Designing a nanobody against ribosomal protein eS24

The target is eS24, a protein of the small ribosomal subunit, here from an archaeon. The site of interest is a stretch of beta sheet and an adjoining loop, where charged and hydrophobic side chains lie close together.

Target sequence: MKMDISINEKTENPLLKRTEVRFTVEFEGSTPSRKEVREKLCTLLKSSPELTVIREMKQGFGSKKLLGIARVYSDAEAAKIEHKHILAREKGEKAKKEKKEEKKAEEKK

Starting nanobody (VHH): DVQLQESGGGLVQAGGSLRLSCAASGSISDFRNMGWWRQAPGKEREFVARIDGDRRTTLADSVKGRFTISIDSAENTLALQMNRLKPEDTAVYYCFADSFRRYWGQGTQVTVSS

The target's strands contribute E9, R22, E56, K58, Q59, K65, L67, G68 and I69 to the site, and the loop contributes G60 and F61. Numbering is sequential along each chain and follows no antibody scheme. Every structure and outcome here reflects how a prediction model sees the interface, and none is a laboratory measurement. Each round modifies the best design so far, called the template. The first template is the starting nanobody, which has no reliable placement on the target.

Round 1 makes R32F+M34I+G53V, which is computed to be unfavorable. The nanobody trades a CDR1 charge for an aromatic ring and gains branched side chains in CDR1 and CDR2. Neither design is placed reliably, so contacts cannot explain the result.

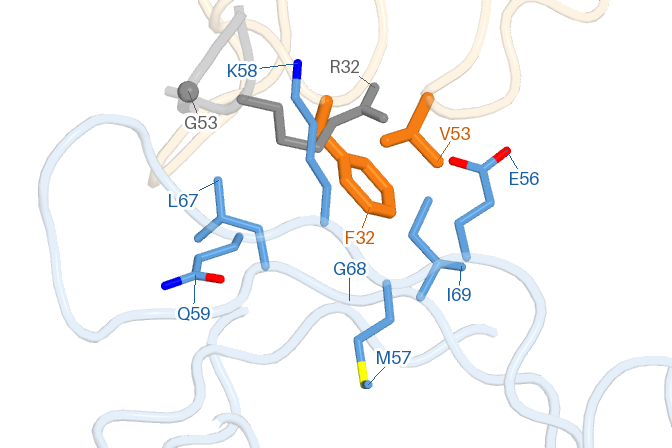
R32F and G53V near target E56, K58, Q59 and L67, with old side chains gray, new ones orange and target residues blue. Only one of the repeated predictions is pictured each time, with dashes for its possible hydrogen bonds; the description keeps to bonds found in a majority of the models.

In round 2, D30M+R32P is disfavored by the calculation. Two CDR1 charges disappear and proline restricts the backbone, but there is still no dependable interface to interpret.

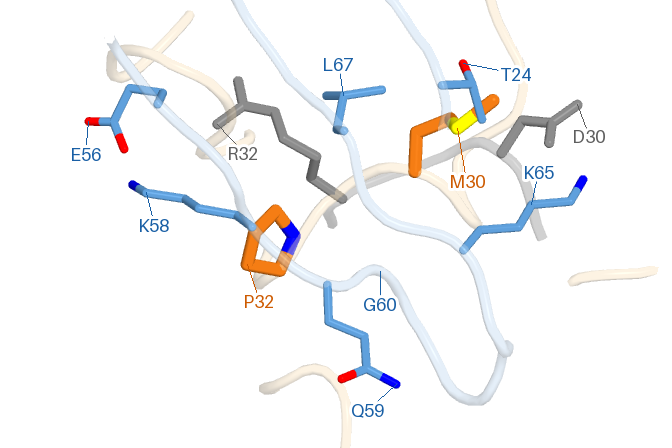
R32P and D30M with target T24, K58, K65 and L67.

Round 3 tests S29F+S99D, a pair predicted to be damaging. It adds an aromatic ring to CDR1 and an acid to CDR3. The nanobody's position remains uncertain, and so does the cause.

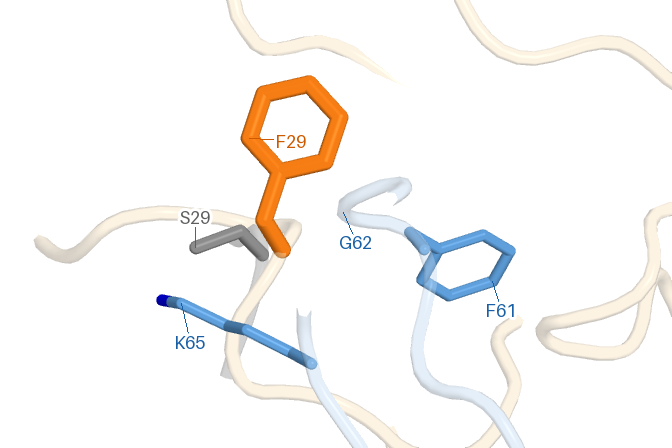
S29F with target F61, G62 and K65.

For round 4 the substitutions are R50P+R101P, and the calculation disfavors them. Prolines replace arginines in CDR2 and CDR3, each removing a positive charge and a backbone hydrogen bond donor. No trustworthy contacts show which loss matters, and the starting design remains the template.

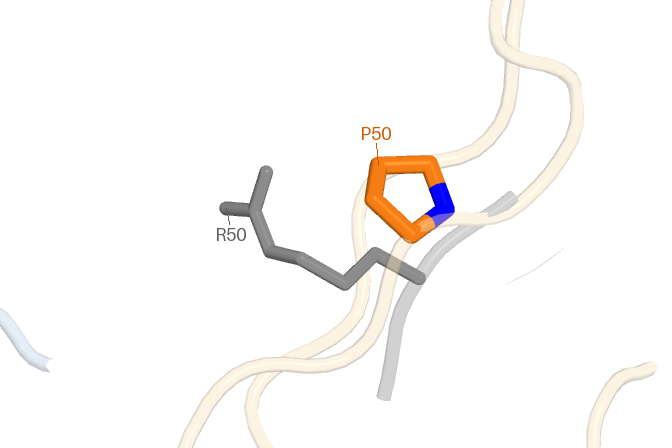
R50P, with no target residue near enough to be drawn.

Round 5 introduces D30Y+R32Y, which is computed to be favorable and becomes the template. The nanobody now takes up a defined position. In CDR1, Y32 rests against target K58, while Y30 grazes target T24 and L67. A tyrosine ring can lie along the hydrocarbon stem of a lysine, whereas the original arginine would bring a like charge toward it. That plausibly explains part of the gain, but the two substitutions are not tested separately, and the phenylalanine of round 1 shows that a ring at position 32 does not guarantee improvement.

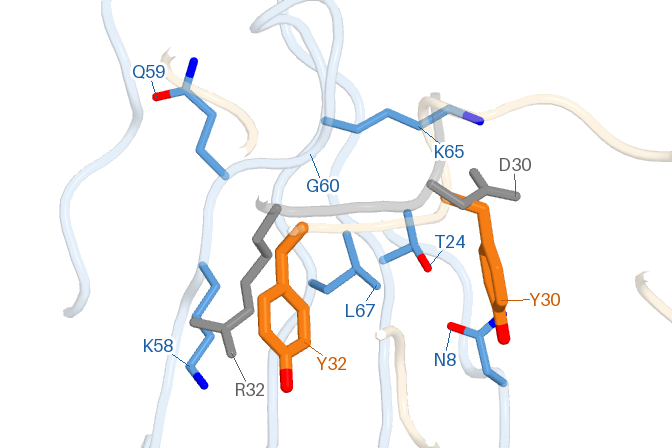
R32Y and D30Y with target T24, K58, K65 and L67.

In round 6, Y32D+I51V is predicted to be severely damaging. In the template, the nanobody's Y32 lies against target K58, and its CDR2 residue I51 against target F61. With both shortened, the placement becomes unreliable again. An aspartate might seem a natural partner for lysine, but any attraction appears too weak to offset the lost nonpolar surface at one or both positions.

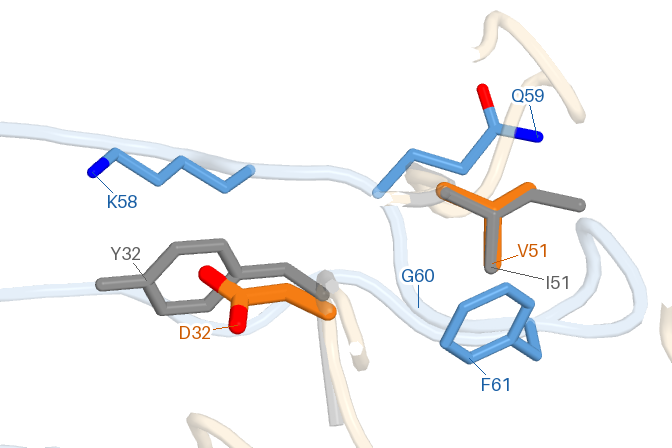
Y32D and I51V with target K58, Q59, G60 and F61.

Round 7 brings N33L+D52W, which is predicted to be advantageous, and both substitutions are carried forward. Each position only brushes target F61, before and after, so direct contacts explain little. The differences lie elsewhere: nanobody S29 gives up a hydrogen bond to target K65 and pairs its backbone with that of target F61 and G62, while nanobody R55 gains a hydrogen bond to the F61 backbone. The more hydrophobic side chains may help indirectly, by changing how CDR1 and CDR2 settle around the target loop.

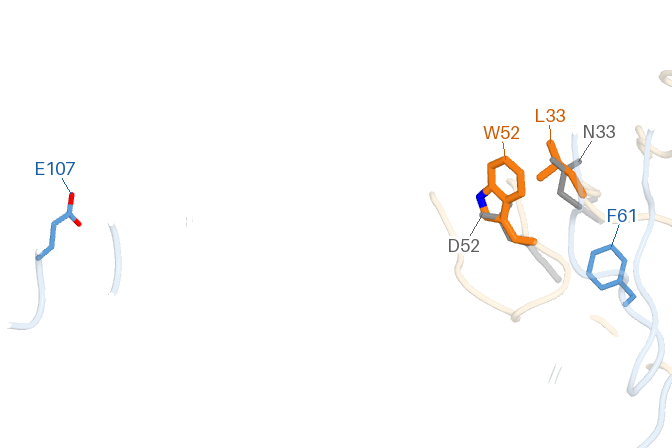
D52W and N33L with target F61 and E107.

Round 8 combines Y30F+D54E+F100H and is strongly disfavored by the calculation. In the template, CDR3 residue F100 covers target N8, R22, F23, T24, L67 and I69. Nanobody Y30 lies on target T24, K65 and L67, and D54 in CDR2 only skims target Q59. The variant has no dependable placement. Putting a smaller, more polar histidine on so broad a patch is a likely cause, although the other substitutions may contribute.

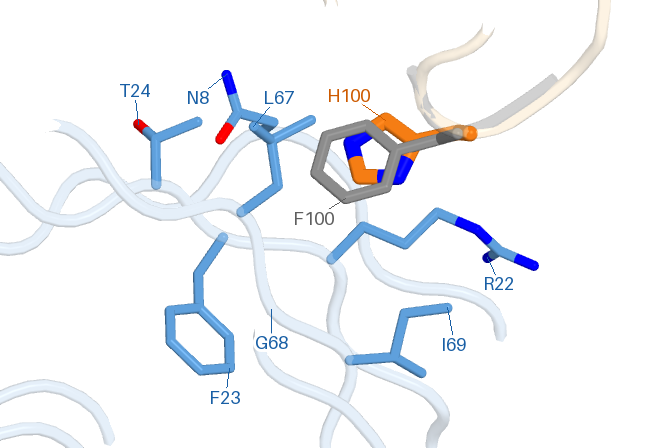
F100H with target N8, R22, T24, L67 and I69.

In round 9, I51L+G53L is computed to be highly unfavorable. Nanobody I51 sits against target F61, with G53 just within reach of target Q59, G60 and F61, and after the change the model cannot settle on an arrangement. Leucine may be too bulky for the space beside the target loop, and moving the branch point at position 51 may spoil the fit against the ring.

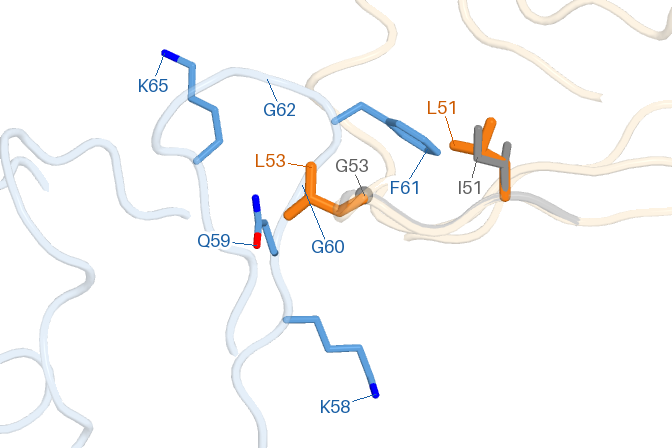
G53L and I51L with target Q59, G60, F61 and G62.

Round 10 tries R55Y+R101W, which is predicted to be damaging. In CDR2, Y55 leans on target F61 where arginine made a hydrogen bond to its backbone. In CDR3, W101 scarcely reaches target E9, with which arginine formed a salt bridge. Nanobody S29 also exchanges its backbone pairing for a hydrogen bond to target K65, and F100 leaves target T24. The added aromatic surface apparently does not repay these losses.

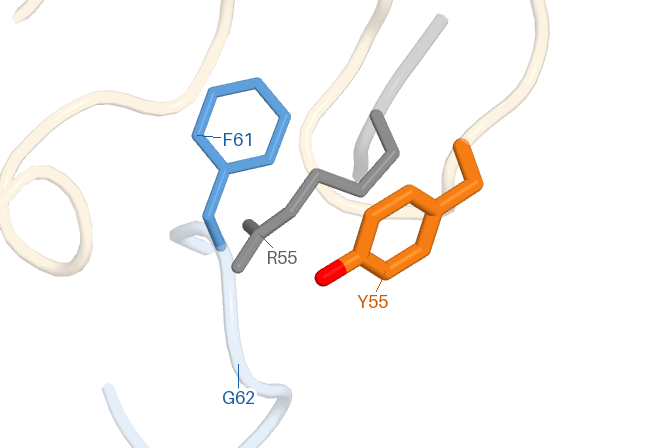
R55Y with target F61 and G62.

With Y30T+S99Y in round 11, the outcome is computed to be very unfavorable. The nanobody's Y30 rests on target T24, K65 and L67, whereas threonine only grazes the latter two. In CDR3, Y99 makes fuller contact with L67 than serine did. Nanobody S29 gains a hydrogen bond to K65, but F100 loses T24. A ring at position 99 seems not to replace the one at 30, though the contacts hardly account for so large a drop.

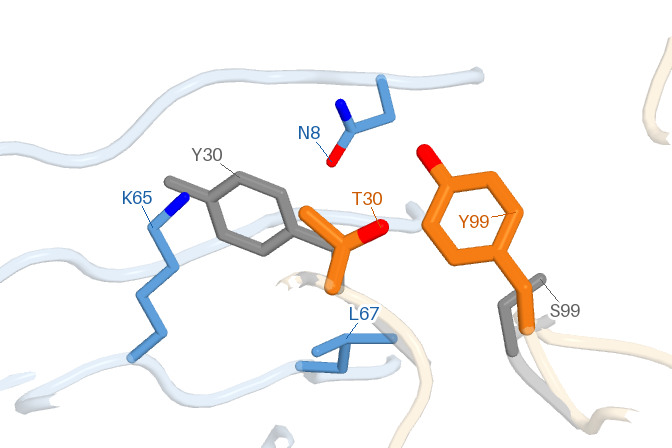
Y30T and S99Y with target N8, K65 and L67.

Round 12 makes Y32V+M34L+F100D, and the calculation strongly disfavors it. All three nanobody positions supply packing in the template: Y32 on target K58 and L67, M34 on F61, and F100 on the sheet around L67 and I69. No reliable placement survives. Burying an aspartate against hydrophobic residues should be costly, but its effect cannot be separated from the two CDR1 changes.

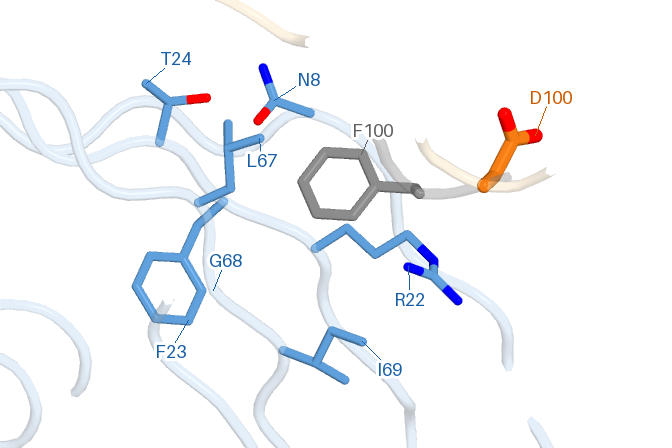
F100D with target R22, F23, L67 and I69.

In round 13, Y30S+L33R+S99H is computed to be unfavorable. The nanobody's R33 forms a salt bridge with target E106 in the highly charged tail, H99 settles on target L67, and S29 gains a hydrogen bond to target K65. Against this, S30 keeps only a faint touch on K65 and L67, and both it and F100 lose target T24. The new interactions apparently fail to make up for thinner packing on the sheet.

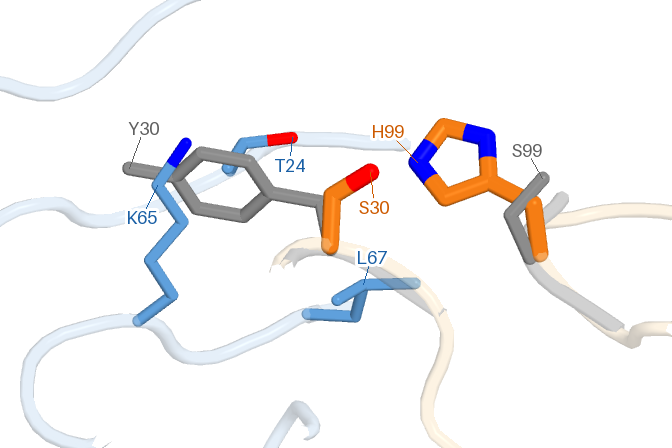
Y30S and S99H with target T24, K65 and L67.

Round 14 tests Y30D+G53A+S99N, which is favored by the calculation and becomes the template. Nanobody position 30 returns to aspartate, exchanging tyrosine's packing for a salt bridge with target K65, something neither threonine nor serine can offer. A53 fits its methyl group against target G60 and F61, which glycine only skimmed. N99 makes a backbone hydrogen bond to target R22, where serine merely brushed L67.

The interface shifts as well. Nanobody F100 now reaches target E56 and K58, and S29 bonds to K65, while the hydrogen bonds from S29 and R55 to the target loop's backbone disappear. Each substitution gains a contact, so none can be given sole credit.

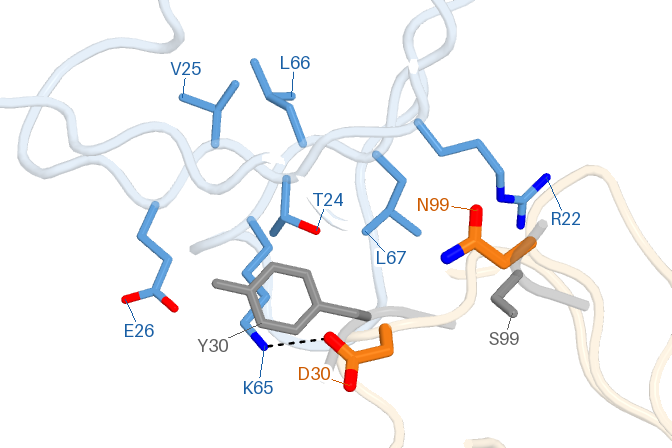
Y30D and S99N with target R22, T24, K65 and L67.

In round 15, S29N+F31M+R55S is predicted to be damaging. The nanobody's N29 lies against target G62, abandoning serine's hydrogen bond and packing with K65. M31 keeps the backbone pairing with target F61 and adds side chain contact, while S55 loses arginine's light touch there. Nanobody A53 gains target Q59, but I28 comes away from F61. The losses seem to outweigh the gains, with no single clear cause.

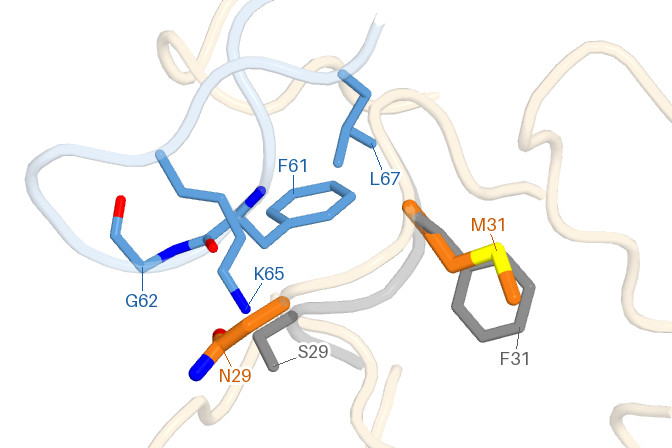
S29N and F31M with target F61, G62, K65 and L67.

Round 16 applies S29F+F31S+F100I, a set computed to be highly unfavorable. In the template, nanobody S29 bonds to target K65, F31 pairs with the backbone of target F61, and F100 spans target E56, K58, L67, G68 and I69. The variant cannot be placed with confidence. Isoleucine preserves hydrophobicity at position 100, so the flat shape of phenylalanine may matter, although the CDR1 changes could equally be responsible.

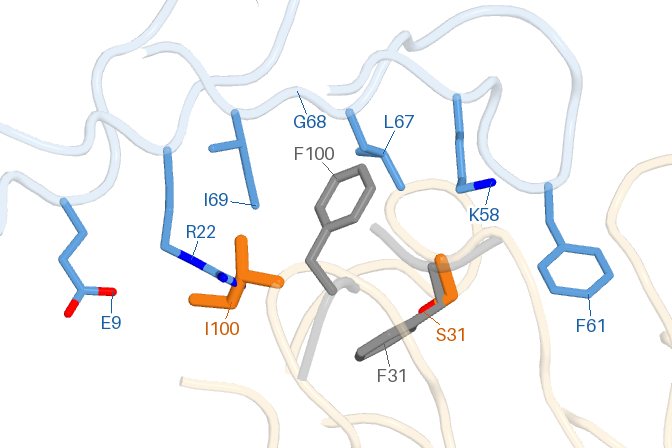
F100I and F31S with target K58, F61, L67 and I69.

For round 17, S29G+Y103W is predicted to be tolerated, with no clear gain or loss, and the template stays as it is. The nanobody's G29 gives up the hydrogen bond to target K65 and keeps only glancing contacts. In CDR3, W103 presses on target R22, which tyrosine hardly reached. F100 also gains contact with R22, while N99 loses its hydrogen bond and R101 its packing there. These exchanges appear to cancel, suggesting that the serine side chain is not indispensable.

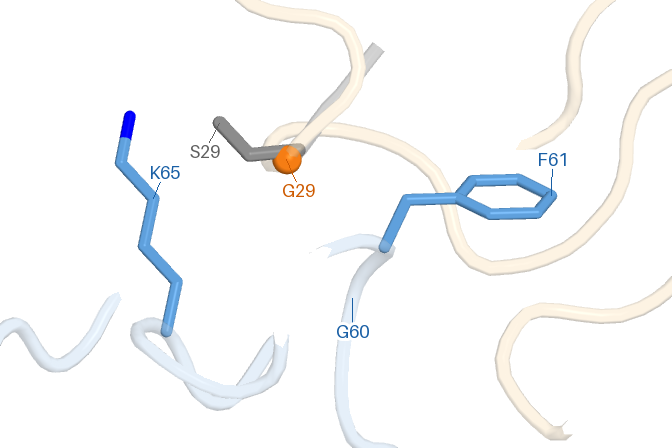
S29G with target G60, F61 and K65.

Round 18 makes I28L+D30F+R101H, which is strongly disfavored by the calculation. The nanobody's salt bridges from D30 to target K65 and from R101 to target E9 both vanish, leaving F30 just grazing target L67 and H101 target R22. In CDR1, L28 has less contact with target F61 than isoleucine did, and in CDR3, N99 loses its hydrogen bond to R22. Removing the charge pairs without gaining packing is a likely explanation.

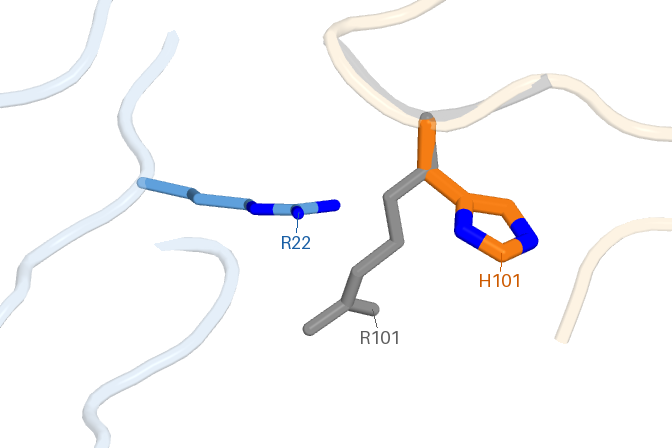
R101H with target R22.

The best design overall is the template from round 14, which differs from the start by R32Y+N33L+D52W+G53A+S99N. It is computed to be far more favorable than the starting nanobody, and its interface is predicted with moderate confidence.

Final sequence: DVQLQESGGGLVQAGGSLRLSCAASGSISDFYLMGWWRQAPGKEREFVARIWADRRTTLADSVKGRFTISIDSAENTLALQMNRLKPEDTAVYYCFADNFRRYWGQGTQVTVSS

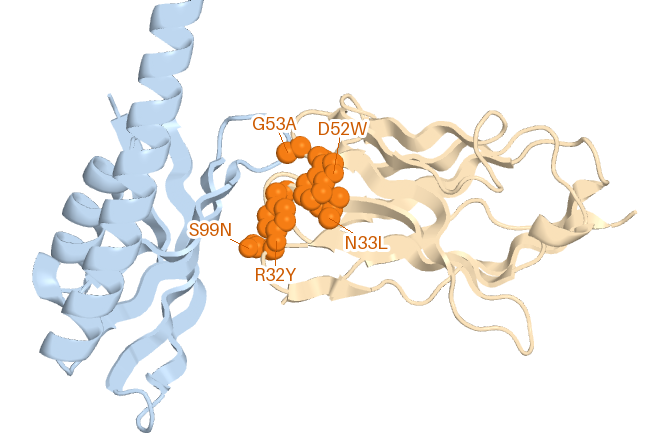
The whole final complex, with the target pale blue, the nanobody pale orange and the side chains that differ from the start as orange spheres.

The predictions favor a binder that surrounds target F61 with closely fitting nonpolar side chains, here I28, M34, I51, A53 and the framework residue I71, while the backbone of F31 pairs with that of F61. Nanobody L33 and W52 are favored as a pair, perhaps indirectly. On the sheet, the predictions favor aromatic rings, with Y32 on target K58 and L67 and F100 across the patch around L67 and I69. Polar partners complete the interface: an acid at position 30 for target K65, arginine at 101 for target E9, and hydrogen bonds from S29 to K65 and from N99 to target R22. Tyrosine also serves at position 30, through packing.

The predictions disfavor designs that replace Y32 or F100, reshape M34 or I51, put valine or leucine at position 53, or remove the charge at 101. Extra aromatic bulk is best avoided where it displaces a salt bridge and gains no packing of its own. Because every round changes several residues together, these preferences are inferences from combinations, and are firmest where several rounds agree.